Biochemist: One aspartate on a helix of our target, an RNA-binding protein from Cytophagales, meets both CDR-H2 and CDR-H3 of an antibody Fv.

The target reads: MKKPSKSENSRRADIVSLKDSIQSLLKAYRLQGKLNEVTVVGSWEKVMGKAVALKTQEVYVSNGKLFVRLSSAPLKHELVMAKTRVMQLINDEVGEAVIKEVVFL

The starting Fv reads: VH: EVQLVQSGAEVKKPGSSVKVSCKASGGIFRSYTFSWVRQAPGQGLEWMGGIIVVSGTTNYAQKFQGRVTITADESTSTAYMELSSLRSEDTAVYYCARGPRSHQFALSWGQGTLVTVSS VL: NFMLTQPHSVSESPGKTVTISCTRSSGSIEWTYVYWYQQRPGSAPTTVIYRDDERPSGVPDRFSGSIDSSSNSASLTISGLKTEDEADYYCQSSSLSTGIGVFGGGTKLTVL

Modelled complex:
Amino acid sequence: MKKPSKSENSRRADIVSLKDSIQSLLKAYRLQGKLNEVTVVGSWEKVMGKAVALKTQEVYVSNGKLFVRLSSAPLKHELVMAKTRVMQLINDEVGEAVIKEVVFL
Amino acid sequence: EVQLVQSGAEVKKPGSSVKVSCKASGGIFRSYTFSWVRQAPGQGLEWMGGIIVVSGTTNYAQKFQGRVTITADESTSTAYMELSSLRSEDTAVYYCARGPRSHQFALSWGQGTLVTVSS
Amino acid sequence: NFMLTQPHSVSESPGKTVTISCTRSSGSIEWTYVYWYQQRPGSAPTTVIYRDDERPSGVPDRFSGSIDSSSNSASLTISGLKTEDEADYYCQSSSLSTGIGVFGGGTKLTVL
Repeated sequence: MKKPSKSENSRRADIVSLKDSIQSLLKAYRLQGKLNEVTVVGSWEKVMGKAVALKTQEVYVSNGKLFVRLSSAPLKHELVMAKTRVMQLINDEVGEAVIKEVVFL
Repeated sequence: EVQLVQSGAEVKKPGSSVKVSCKASGGIFRSYTFSWVRQAPGQGLEWMGGIIVVSGTTNYAQKFQGRVTITADESTSTAYMELSSLRSEDTAVYYCARGPRSHQFALSWGQGTLVTVSS
Repeated sequence: NFMLTQPHSVSESPGKTVTISCTRSSGSIEWTYVYWYQQRPGSAPTTVIYRDDERPSGVPDRFSGSIDSSSNSASLTISGLKTEDEADYYCQSSSLSTGIGVFGGGTKLTVL
């Protein structure tokens, strides 16, 4: 089995190290995006309160949209009228504009 | 331990404006909301409006819409409330109150600023 | 727009329990947080209950808050009443859609 020369190993190690560094930056960026989404979901009760959270069956983020399934039709009616405020409150709690739209299921 | 220190008492003439400051110490200023609440002599607490510092979003009670402006200056960790077109019924103690980022409620209160409007 | 209605005054003896009500005129009280503030004469208010039933650090556990959705009201309960509890008490809630805050009219608690 042929062992590469030091010059070839150094170039290949530099290329692999650069690729690893780029992939590490991309993982950090993807992790930051995932952390923002987890933070949005985890903020629901803090932002909306215990009573709303007890009536919430599902909360998740997909493509910049916050999806919320509620077990109370009267609550759903009130929150549909408050979509813009809900979006603002969640984004303000996270500290950046993660959510572009709120959808009540 | 967040402390809110307000500017001193003011005497104003009708038709003028007043700007009350509220300097916050402790914590991360950008993480707060600030509310302004007034209390006329012998009366209850009256919510005027508030600001979410991180977004600059303001809300005003309908009674004060058009006369009140609430701002925040991150560089000095200071919130402001300006009330224009003053009348004698605006004589009150004005409080600032600090809450967390997403809710305009009070966990900390300033000492209050007496504004007297008289001719 | 809604109003929060509190009794104008309540009185009770030291060591007893008092409950101060806060009734919301429209919209459900349970979909937004209720806060309670204590104000002694000549002093700024202090927060005694936040988020319906939570106490800030330094507030004694004899202060408690509750929500009754059937009567659309919140309550502040003070047990083991002390003379230092004599103060005005205010509830606060907000509009779900606008975030505009509303205070109750206040309750003067006298400890006899």

How should I read the comparisons?

Structural biologist: Every structure and every change in binding here is computed, with nothing measured. Numbering runs sequentially along each chain, without an antibody scheme, which makes that target residue Asp92. Each variant is built on and compared with the incumbent, the best design so far.

Biochemist: VL Ser97 in CDR-L3 rests against target Ala82. Suppose I claim that Ser97Phe makes a better binder. Do you agree?

Structural biologist: I disagree; it is predicted to bind worse, so serine stays. The modelled pose is too uncertain for its contacts to explain why.

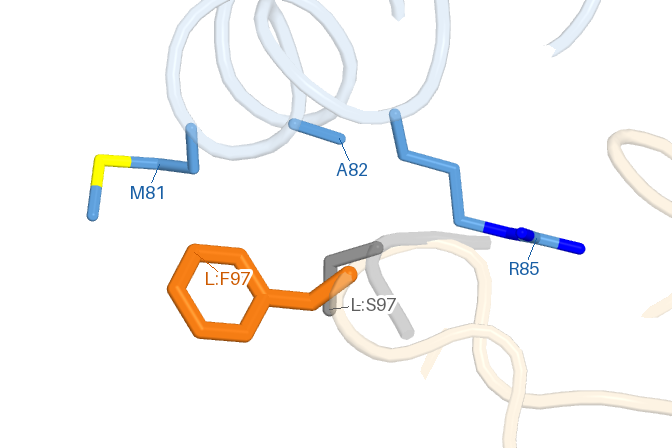
VL Ser97Phe is shown with target Met81, Ala82 and Arg85, with the old side chain gray, the new one orange and target residues blue. Throughout, dashed lines are the polar contacts of just the one model drawn; the discussion ignores those that don't recur across predictions.

Biochemist: VH Thr57 in CDR-H2 has no lasting contact with the target. How does Thr57Arg affect the bound state?

Structural biologist: It is predicted to be greatly stabilised, and this variant becomes the incumbent. The arginine lies against target Gln88 and forms a salt bridge with Asp92. Its length and positive charge probably let it engage a carboxylate that threonine cannot reach.

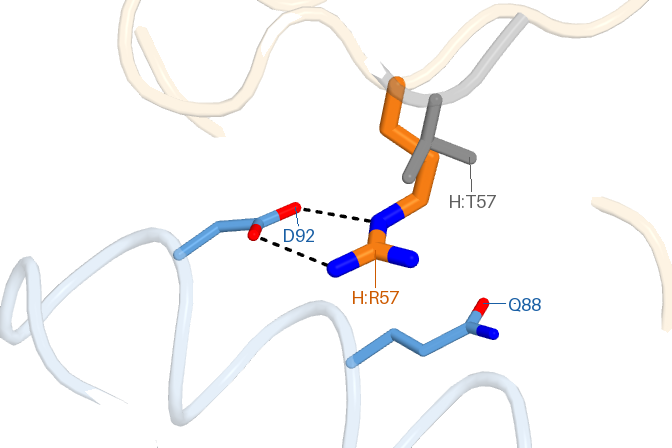
VH Thr57Arg is shown with target Gln88 and Asp92.

Biochemist: VL Gly27 in CDR-L1 only grazes target Glu78. Which way does Gly27Asn push binding?

Structural biologist: Predicted binding stays about level, and glycine is kept. Asparagine also just brushes Glu78, which suggests that this position is peripheral.

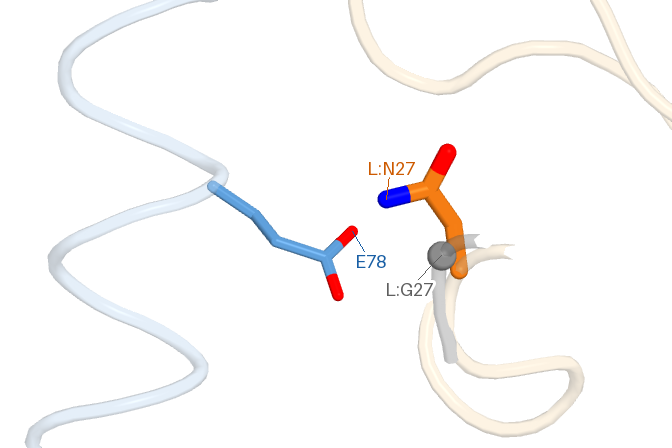
VL Gly27Asn is shown with target Glu78.

Biochemist: VL Leu96 in CDR-L3 nestles against target Glu78 and Leu79. Leu96Arg beats the incumbent: agree or disagree?

Structural biologist: Disagree; computed binding is far worse, so leucine remains. Arginine leaves both partners for target Met48 and makes no salt bridge with Glu78. Elsewhere, VH Arg57 sits near the like charge of target Arg85. The likely cost is trading a good nonpolar fit for a charge in a largely greasy patch.

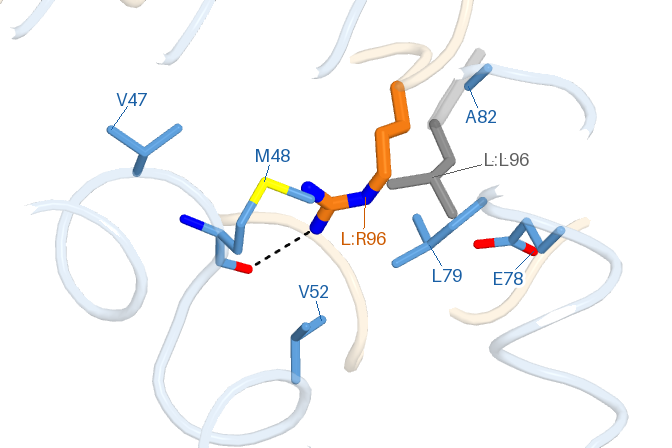
VL Leu96Arg is shown with target Val47, Met48, Val52, Glu78, Leu79 and Ala82.

Biochemist: VH Ser55 in CDR-H2 hydrogen-bonds to target Asp92. What does Ser55Val do to the complex?

Structural biologist: The modelled complex is destabilised, and the edit is dropped. Valine only skims target Asp92 and Gly95, and neighbouring VH Val54 loses its contact with Asp92. Valine has no hydroxyl to offer the carboxylate, which probably explains the loss.

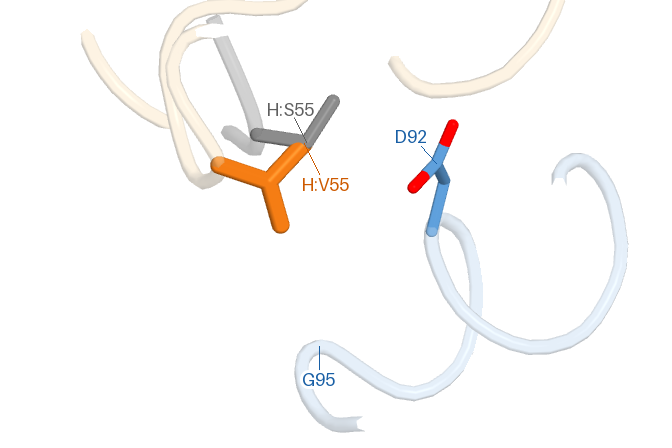
VH Ser55Val is shown with target Asp92 and Gly95.

Biochemist: VL Thr98 in CDR-L3 scarcely reaches target Arg85. In which direction does Thr98Asp move binding?

Structural biologist: Hardly anywhere, by prediction, so threonine stays. Aspartate is just as marginal to Arg85, while contacts elsewhere come and go. An opposite charge nearby seems to earn little when no salt bridge forms.

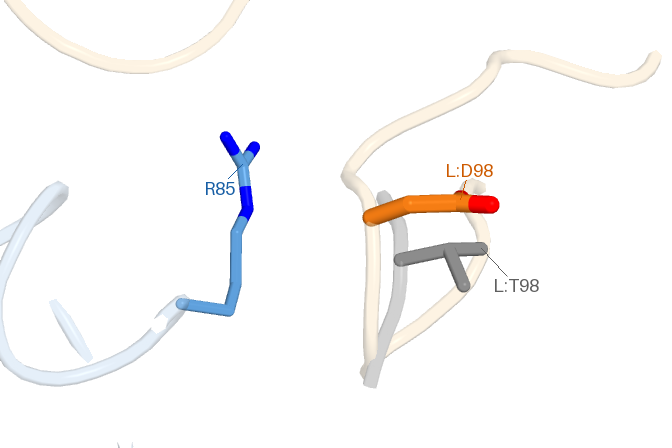
VL Thr98Asp is shown with target Arg85.

Biochemist: Next door, VL Gly99 also grazes target Arg85. Would you agree that Gly99Asp improves on the incumbent?

Structural biologist: No, it is expected to bind worse, and glycine is retained. Yet the aspartate does form a salt bridge with Arg85, and the VL Ser95 backbone gains a hydrogen bond to the same residue. These contacts don't explain the result. Perhaps the loop needs glycine's small size or backbone freedom.

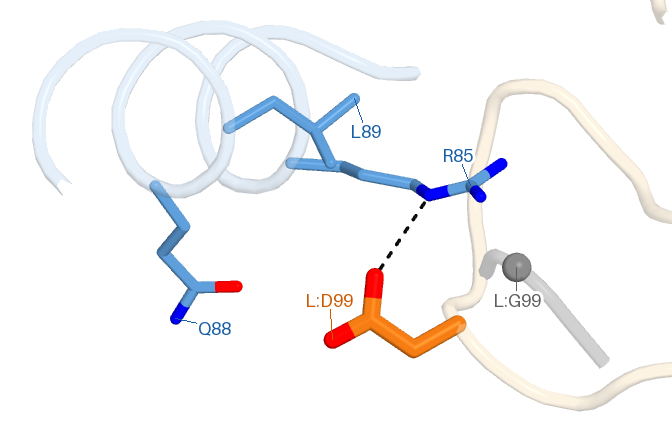
VL Gly99Asp is shown with target Arg85, Gln88 and Leu89.

Biochemist: VH His103 in CDR-H3 hydrogen-bonds to the backbone of target Lys46 and Val47. How would you characterise the bound state after His103Ser?

Structural biologist: It is predicted to be about as stable, so histidine stays. Serine loses those bonds and only brushes Lys46. They may be worth little overall, since water can satisfy exposed backbone groups too.

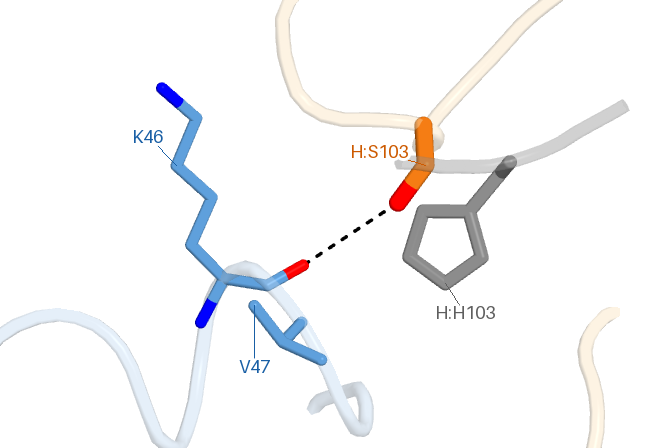
VH His103Ser is shown with target Lys46 and Val47, with the old binder superimposed on the new pose.

Biochemist: VL Ser95 in CDR-L3 has a glancing contact with target Arg85. Where does Ser95Gln take binding?

Structural biologist: Computed binding holds roughly steady, and the incumbent stands. Glutamine finds no stable partner on the target, so its extra length apparently adds nothing, despite some shifting of contacts elsewhere.

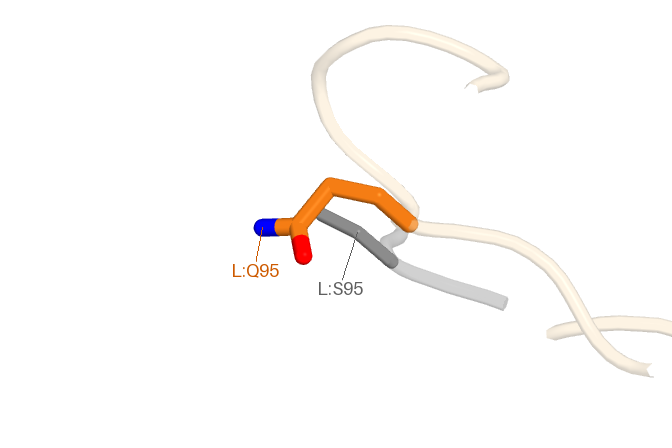
VL Ser95Gln is shown with no target residue near enough to draw.

Biochemist: VH Arg101 in CDR-H3 hydrogen-bonds to the backbone of target Asp92 and leans on Glu93. Say I call Arg101Ala the better binder.

Structural biologist: I disagree; it is predicted to bind far worse, and arginine is kept. Alanine makes no persistent contact. A methyl group presumably cannot replace either the reach or the hydrogen-bond donors that arginine brings to this end of the helix.

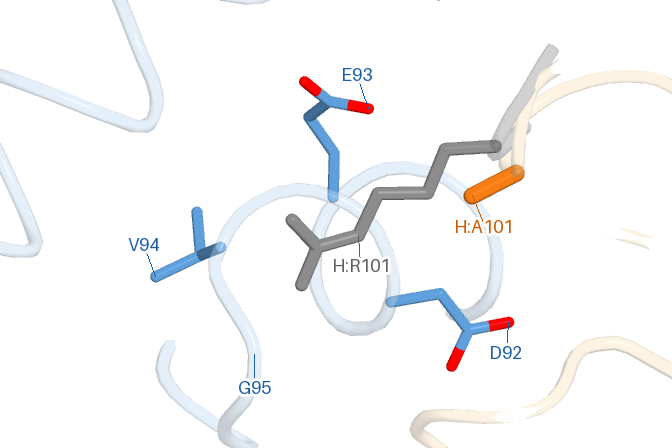
VH Arg101Ala is shown with target Asp92, Glu93, Val94 and Gly95.

Biochemist: Back to VL Ser97, against target Ala82. What is the impact of Ser97Arg on the bound state?

Structural biologist: The prediction is that it is stabilised, making this the new incumbent. Arginine keeps the Ala82 contact and extends to target Met81, while VH Val54 and Ser102 gain packing. No new salt bridge appears, so the long, flexible side chain may help by lying along the helix. Given the phenylalanine result, size alone seems insufficient.

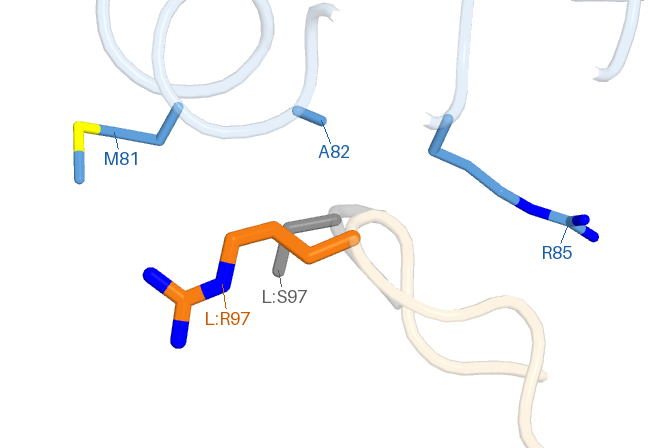
VL Ser97Arg is shown with target Met81, Ala82 and Arg85.

Biochemist: VH Arg57 touches target Gln88 and pairs with Asp92. Which way does Arg57Tyr send binding?

Structural biologist: Steeply downward in the prediction, so arginine remains. Tyrosine still contacts Gln88, but the salt bridge is gone. Together with threonine's showing, that points to charge pairing as the main benefit here.

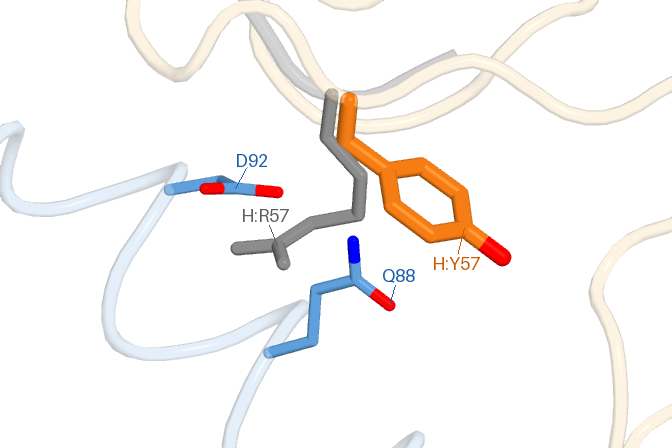
VH Arg57Tyr is shown with target Gln88 and Asp92.

Biochemist: VL Gly99 still sits at the fringe of target Arg85. Gly99Lys binds better than the incumbent: agree or disagree?

Structural biologist: Disagree; modelled binding is far worse, and glycine stays. Lysine makes only faint contact with Arg85. Since both charges do harm, I suspect that a side chain strains this loop, with repulsion from Arg85 perhaps adding to lysine's penalty.

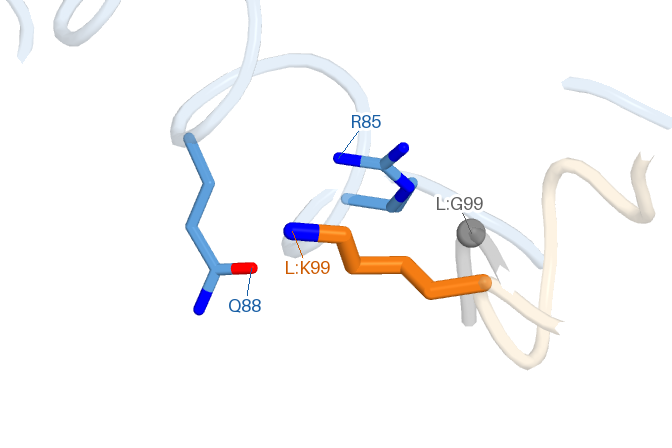
VL Gly99Lys is shown with target Arg85 and Gln88.

Biochemist: VH Ile52 in CDR-H2 presses against target Asp92. How does the complex respond to Ile52Val?

Structural biologist: The computed complex is more stable, and the variant takes over as incumbent. Valine touches Asp92 too, so the contacts offer no explanation. Being one carbon smaller may ease crowding around the aspartate.

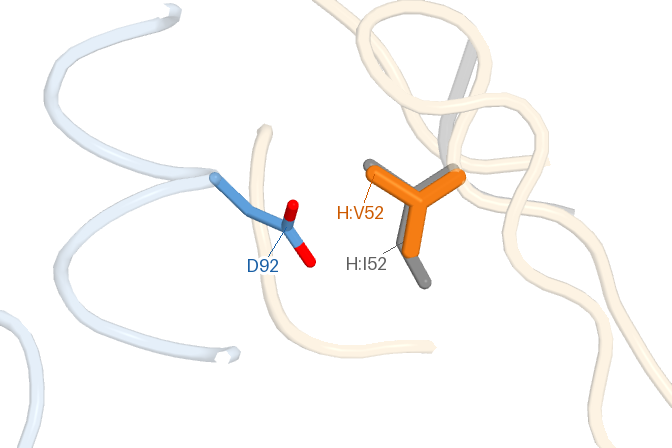
VH Ile52Val is shown with target Asp92.

Biochemist: VL Trp31 in CDR-L1 covers target Ala51, Val52, Lys55 and Leu75, and hydrogen-bonds to Glu78. In which direction does Trp31Tyr push binding?

Structural biologist: Expected binding stays about where it is, so tryptophan is kept. Tyrosine lies against target Ala51, Val52, Leu75 and Glu78 and hydrogen-bonds to Lys55, which also gains a salt bridge with VL Glu30. Either aromatic ring seems able to cover this patch.

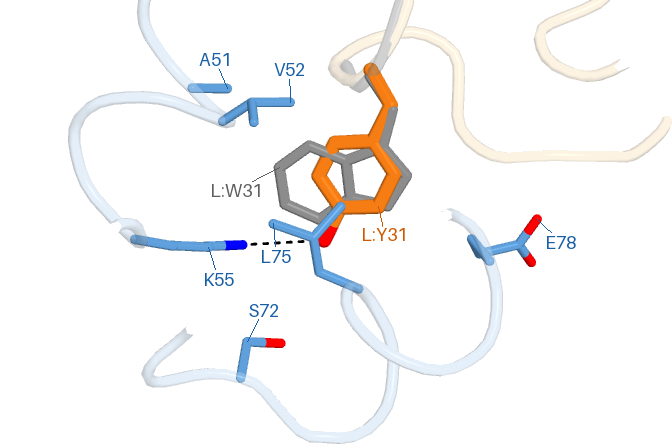
VL Trp31Tyr is shown with target Ala51, Val52, Lys55, Ser72, Leu75 and Glu78.

Biochemist: Which design ranks best overall?

Structural biologist: The one carrying VH Ile52Val + VH Thr57Arg + VL Ser97Arg, which is predicted to bind far better than the start, with a confidently modelled interface.

Its sequence is: VH: EVQLVQSGAEVKKPGSSVKVSCKASGGIFRSYTFSWVRQAPGQGLEWMGGIVVVSGRTNYAQKFQGRVTITADESTSTAYMELSSLRSEDTAVYYCARGPRSHQFALSWGQGTLVTVSS VL: NFMLTQPHSVSESPGKTVTISCTRSSGSIEWTYVYWYQQRPGSAPTTVIYRDDERPSGVPDRFSGSIDSSSNSASLTISGLKTEDEADYYCQSSSLRTGIGVFGGGTKLTVL

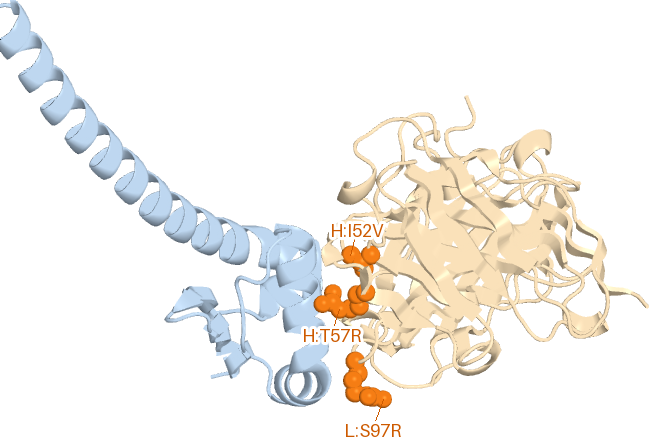
The whole final complex is shown with the target pale blue, the binder pale orange and side chains that differ from the start as orange spheres.

Biochemist: So what does this target want from a binder?

Structural biologist: The predictions favor surrounding target Asp92: an arginine at VH 57 for the salt bridge, a serine hydroxyl at VH 55, a compact valine at VH 52, and an arginine at VH 101 reaching the backbone. On the VL side, they favor leucine at 96 against target Glu78 and Leu79, arginine at 97 along target Met81 and Ala82, and glycine at 99. Tryptophan and tyrosine serve about equally at VL 31.

They argue against stripping the polar partners from Asp92, putting phenylalanine at VL 97 or arginine at VL 96, and placing either charge at VL 99. Acidic side chains near target Arg85 bring no predicted gain, even when a salt bridge forms.